User: The target is restriction endonuclease subunit S.

Target sequence: MQEKYKSMSNVPNLRFPEFSDEWEVKKLGDIGDVKMCRRIFSDETSSIGDIPFFKIGSFGKEADAFISKELYLDYRKRFSYPKKGDVLISAAGTVGRTVVFTGEDAYFQDSNIVWIDNDNANVNNDFLFYILKIVKYNTEGGTIQRLYNSILKSTKFNSPKISEQNKIYNFLNLIDDRIQT

Starting binder: MTEDEKIKEIFKALGFPPDPKKIKAFKEAFDKEIKEDGGKMSAEKFAKFFYGFVKIQLEANNQ

Predicted complex (target, then binder):
């Protein structure tokens, strides 16, 4: 007999030895609501400015558009805005790219860059980052690809409890740091 | 599957280039962290674990 039942297993066959709890199948929509920044219109942007405004083409790269500091401060106060550690996700272009929000002064294109408003109670954003890199979305074929909120929210994953999430994350992150440029 | 083959699958899932220098760095970094964690898991066992971890996540959506 295998260490775990393969046909019912939502647990890896091999685990860190201190853990024995069951894993749970969760959906990304169970972690929190999908959020986006307030829409920025083209006449509110400039090619030079105070606050980088990232679109899907500049996401994870150098910004090519900016908004005023005044608009940024007003919008982040009144509307949805990511917290440090939230995982930003591209919903268009190269769908499913992830960038961790580090708390820098920046703004993000509505609908094309989203995040899950996770309170970190049941799934840490640190663990979620690796889940989002691994999962495969059911994207539309052909010339147009978009990660709709419904597809994102219905995406499943297998989740351990927080302590095991932390163990998995700590090893992955330390190794990731050591092998990245 | 060999250990190196499992590590290559981990790299693919995480988006790392699977060149021999990065695979070696992975093994060395892992062995160091395992020593600090009491030596209960080898790099070989971690590769088996993480390969299985990736597999169950992909299978959760039948992709």

Expert: Every structure and outcome discussed here is a computational prediction, not a measurement.

User: What does Ile34Met, in the binder's second helix, do?

Expert: The modelled interface is essentially unchanged. Isoleucine and methionine both rest against target Phe171, so either hydrophobic shape seems acceptable. The starting binder remains the best design so far.

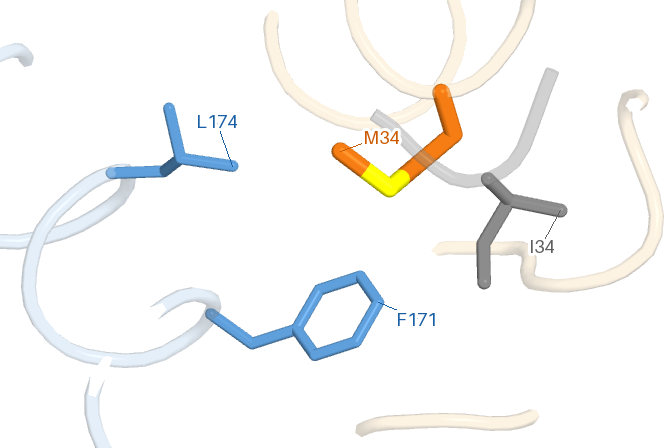
Ile34Met beside target Phe171 and Leu174, with the old side chain gray, the new one orange and target residues blue. Only one of the repeated predictions is pictured each time, with dashes for its possible hydrogen bonds; the text follows the consensus of the predictions, so the two can differ.

User: And Phe26His + Ala29Leu + Phe53Ile?

Expert: The modelled interface deteriorates sharply. In the starting binder, Phe26 touches target Ile175 and Ile179, Ala29 meets target Arg178, and Phe53, in the third helix, sits among target Trp23, Phe127, Ile134 and Ile168. The mutant cannot be placed reliably. Making one ring polar and removing another may spoil the hydrophobic fit, but no swap can be blamed individually.

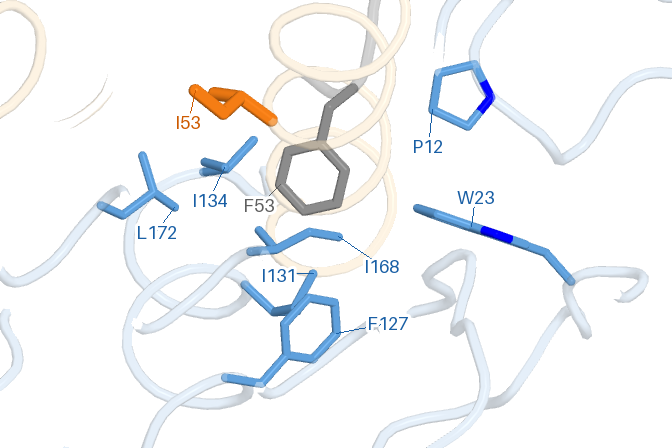
Phe53Ile, overlaid on the earlier pose, among target Trp23, Phe127, Ile134 and Ile168.

User: What about Asn61Thr, just past the third helix?

Expert: This swap makes the modelled interface deteriorate. Binder Asn61 lies against target Lys156 and hydrogen-bonds to its backbone, whereas the mutant's placement is uncertain. Threonine is also polar, but its shorter, branched side chain may not reach that backbone.

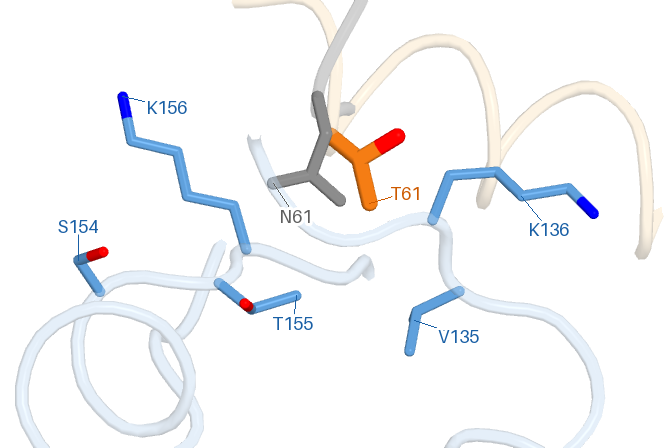
Asn61Thr near target Thr155 and Lys156.

User: How does Leu58Pro fare in the third helix?

Expert: There is a large deterioration in the modelled interface. Binder Leu58 contacts target Ile134 and Lys136, and with proline no dependable arrangement emerges. Proline lacks the backbone amide hydrogen that a helix relies on, so it probably distorts this stretch.

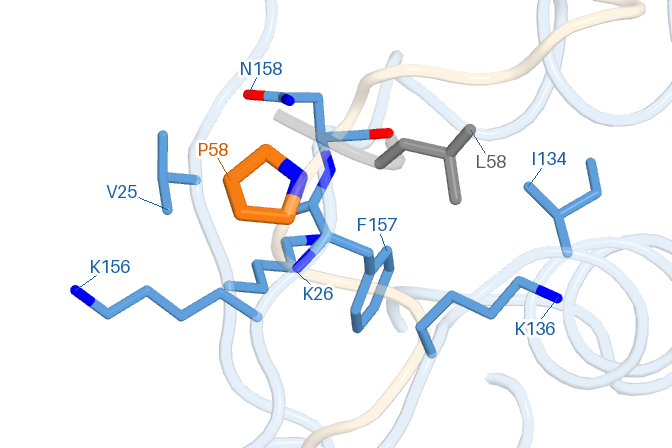
Leu58Pro, overlaid on the earlier pose, near target Ile134 and Lys136.

User: And next door, Gln57Phe?

Expert: The modelled interface deteriorates severely. Binder Gln57 fits against target Ile131, Ile134 and Asn158 and hydrogen-bonds to that asparagine's backbone. The mutant has no trustworthy position on the target. Phenylalanine cannot make that bond, and its ring may be too bulky for the space.

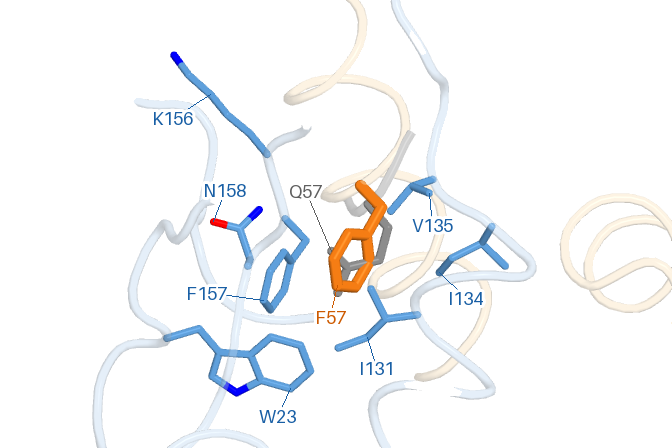
Gln57Phe among target Ile131, Ile134 and Asn158.

User: What happens with Gln57Lys + Ala60Leu + Gln63Met?

Expert: Again the modelled interface deteriorates greatly, and the new contacts cannot be read with confidence. Besides replacing Gln57, the mutant enlarges Ala60, which lies against target Lys156 and Phe157. The binder's terminal Gln63 has no consistent partner. A buried charge or crowding could be responsible, but these swaps come together.

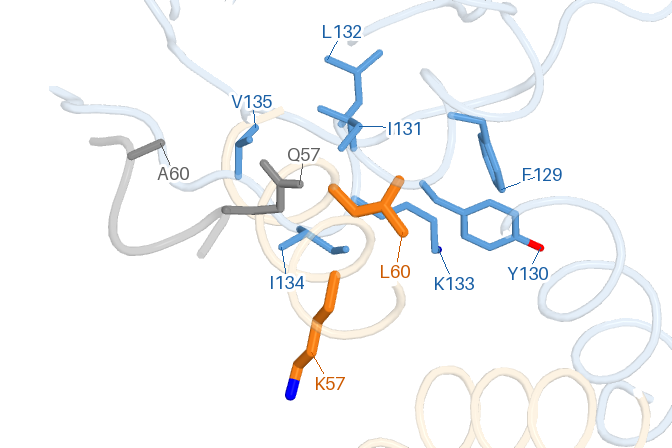
Gln57Lys + Ala60Leu, overlaid on the earlier pose, with target Ile131 and Ile134.

User: What does Leu58His do?

Expert: The modelled interface holds steady. Histidine keeps the contact with target Lys136 and trades leucine's packing against target Ile134 for a hydrogen bond to its backbone. That tolerance suggests proline's problem lies in helix geometry. The starting binder is still the best design so far.

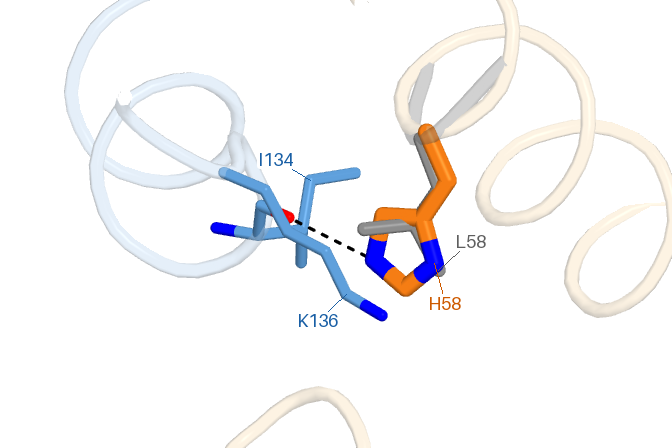
Leu58His beside target Ile134 and Lys136.

User: How about Lys45Glu, early in the third helix?

Expert: The modelled interface improves greatly. Both side chains lean on target Leu14, so the direct contact does not explain it. Elsewhere, binder Ile10 and Phe11 gain contact with target Ile175, and binder Lys32 no longer sits near the like-charged target Arg178, although binder Lys22 loses its hydrogen bond to the backbone of target Ile179. The charge reversal may suit the target's wider electrostatics. This mutant becomes the best design so far.

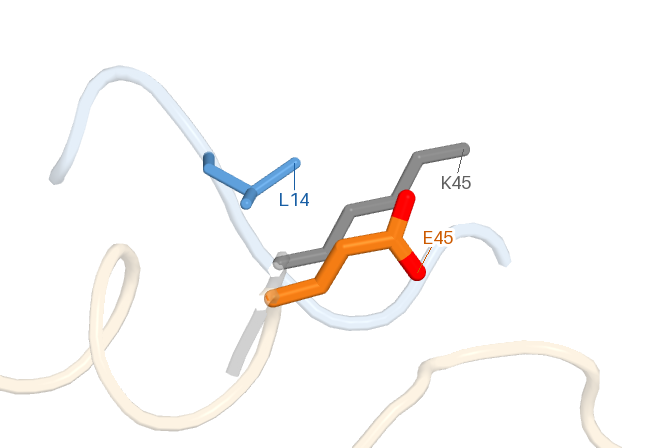
Lys45Glu beside target Leu14.

User: With Glu45 in place, what does Phe46Ile do?

Expert: It leaves the modelled interface about level. Binder Phe46 reaches target Phe16, Phe171 and Leu172, while the smaller isoleucine keeps only Phe171. New contacts elsewhere, including binder Ala13 with target Ile134, may compensate. The swap is not kept.

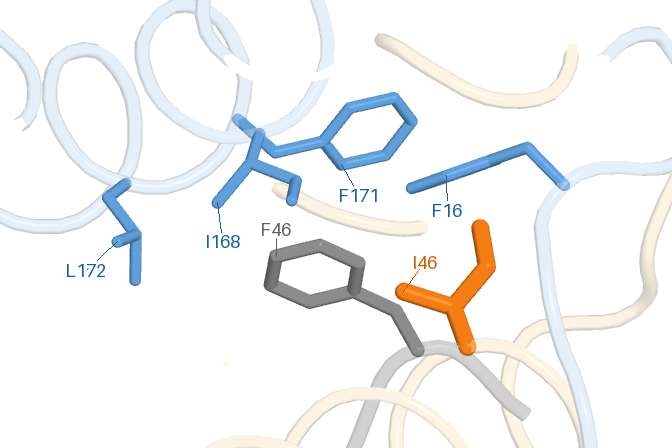
Phe46Ile near target Phe16, Phe171 and Leu172.

User: And Phe30Ile, in the second helix?

Expert: The modelled interface neither improves nor deteriorates appreciably. Binder Phe30 rests on target Phe171 and Leu174, whereas isoleucine only grazes target Ile175. Binder Met41 picks up target Pro17 and binder Lys22 regains its hydrogen bond, perhaps offsetting the loss. The best design so far still carries only Lys45Glu.

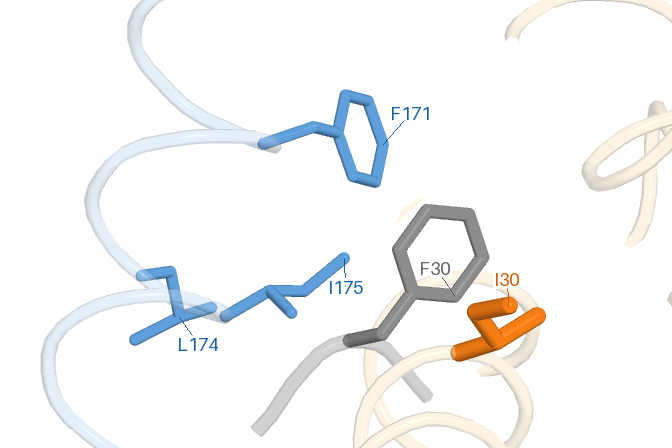
Phe30Ile near target Phe171, Leu174 and Ile175.

User: What comes of Phe30Thr + Lys48Trp + Ala60Tyr?

Expert: The modelled interface deteriorates markedly. Binder Thr30 keeps target Phe171 but loses Leu174, and position 48 exchanges target Leu14 for Met1. Binder Tyr60 retains target Lys156, reaches Val25 and hydrogen-bonds to Asn10. The whole binder shifts, and its first helix loses contacts with target Tyr130 and Ile175. The larger rings may force that shift, though no swap is isolated.

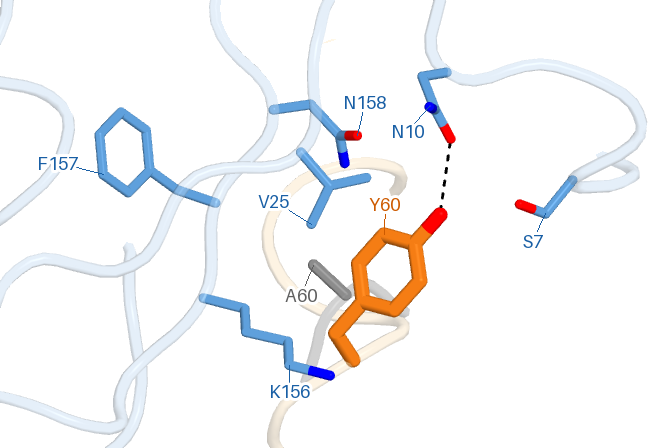
Ala60Tyr among target Asn10, Val25 and Lys156.

User: What about Phe11Leu + Phe30Ile + Lys48Glu?

Expert: Together they improve the modelled interface. In the binder's first helix, Leu11 only brushes target Ile175 and Ile179, where Phe11 rests against Ile175. Binder Ile30 keeps target Phe171 without Leu174, and Glu48 touches target Leu14 as lysine does. Meanwhile binder Ala13 gains target Ile134, and binder Leu14 gains target Leu172. Smaller side chains may let the helices settle differently, or the charge may help. All three swaps enter the best design so far, with no individual credit.

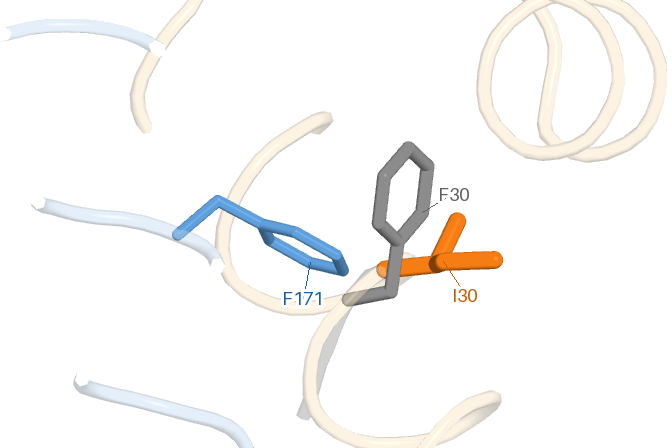
Phe30Ile beside target Phe171, with the old binder overlaid on the new pose.

User: How does Phe50Met do, in the middle of the third helix?

Expert: The modelled interface deteriorates, so phenylalanine stays. Its ring spans target Phe16, Ile168, Phe171 and Leu172, while methionine holds only Phe171 and Leu172. A slim, flexible chain apparently covers this hydrophobic patch less well than a broad ring.

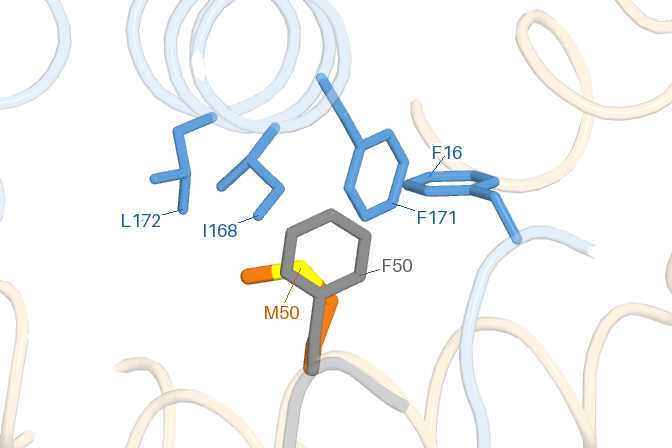
Phe50Met among target Phe16, Ile168, Phe171 and Leu172.

User: What does Phe46Ile do on this background?

Expert: Here the modelled interface improves, and the swap joins the best design so far. Both residues touch target Phe16 and Phe171, so isoleucine now gives up no partner, which may explain the different outcome. Binder Glu33 also gains target Phe16, and binder Lys22 hydrogen-bonds to the backbone of target Ile175, while contacts with target Ile179 are lost.

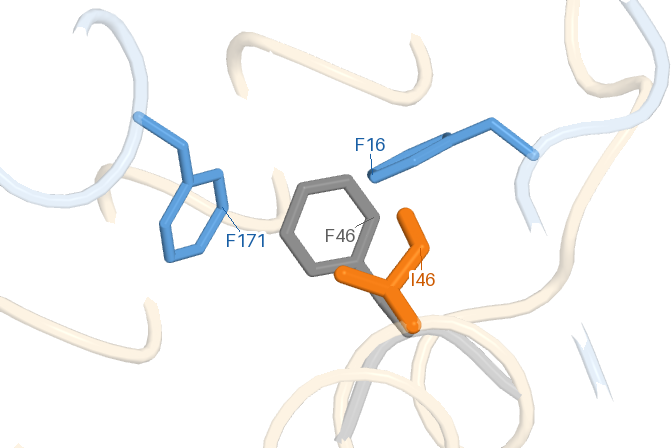
Phe46Ile beside target Phe16 and Phe171.

User: And Gln57Ser?

Expert: The modelled interface fares about the same, and the swap is not adopted. Serine keeps target Ile134 but loses Ile131 and Asn158, including the backbone hydrogen bond. That bond thus looks dispensable here, and the result with phenylalanine more likely reflects bulk, although the backgrounds differ.

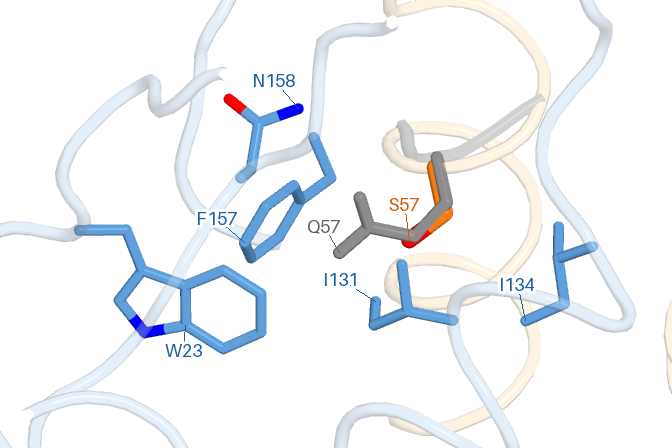
Gln57Ser near target Ile131, Ile134 and Asn158.

User: What about Leu58Tyr?

Expert: It makes little difference to the modelled interface. Leucine touches target Ile134, while tyrosine lies against target Lys136 instead, apparently an even trade. Leucine is retained.

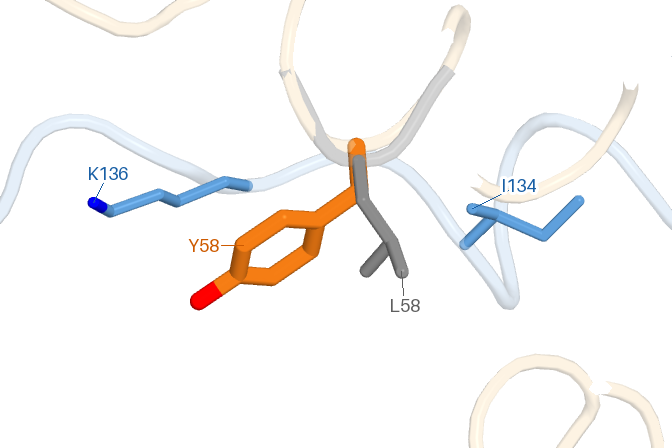
Leu58Tyr beside target Ile134 and Lys136.

User: Which design is best overall?

Expert: It carries Phe11Leu + Phe30Ile + Lys45Glu + Phe46Ile + Lys48Glu. Its modelled interface improves greatly on the start and is predicted with confidence.

Final sequence: MTEDEKIKEILKALGFPPDPKKIKAFKEAIDKEIKEDGGKMSAEEIAEFFYGFVKIQLEANNQ

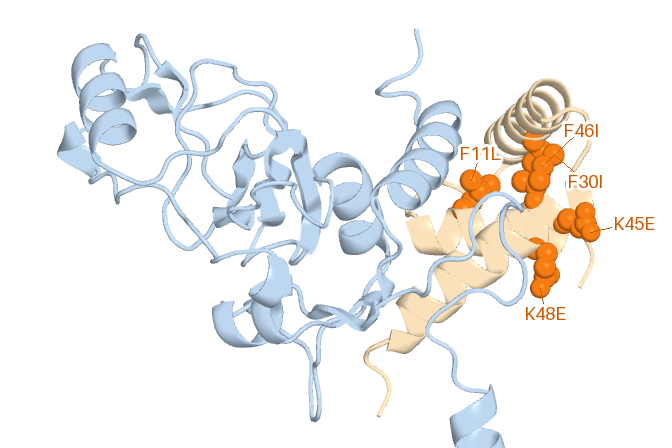
The final complex, with the target pale blue, the binder pale orange and side chains that differ from the start as orange spheres.

User: What does this target want from a binder?

Expert: The predictions favor a hydrophobic face centred on an unbroken third helix. Binder Phe50 covers target Phe16, Ile168, Phe171 and Leu172, and does better than methionine. Binder Phe49, Phe53 and Ile56 extend that face toward target Pro12, Trp23 and Ile134, though none is varied alone. Isoleucine suits binder positions 30 and 46, depending on the surrounding swaps.

Glutamate is favored over lysine at binder position 45, and possibly at 48. Asparagine at 61, which reaches the backbone of target Lys156, is preferred to threonine. Binder position 57 accepts glutamine or serine, and 58 accepts leucine, histidine or tyrosine. The predictions argue against phenylalanine at 57, proline at 58 and, less certainly, large side chains at 60, which appear only alongside other swaps.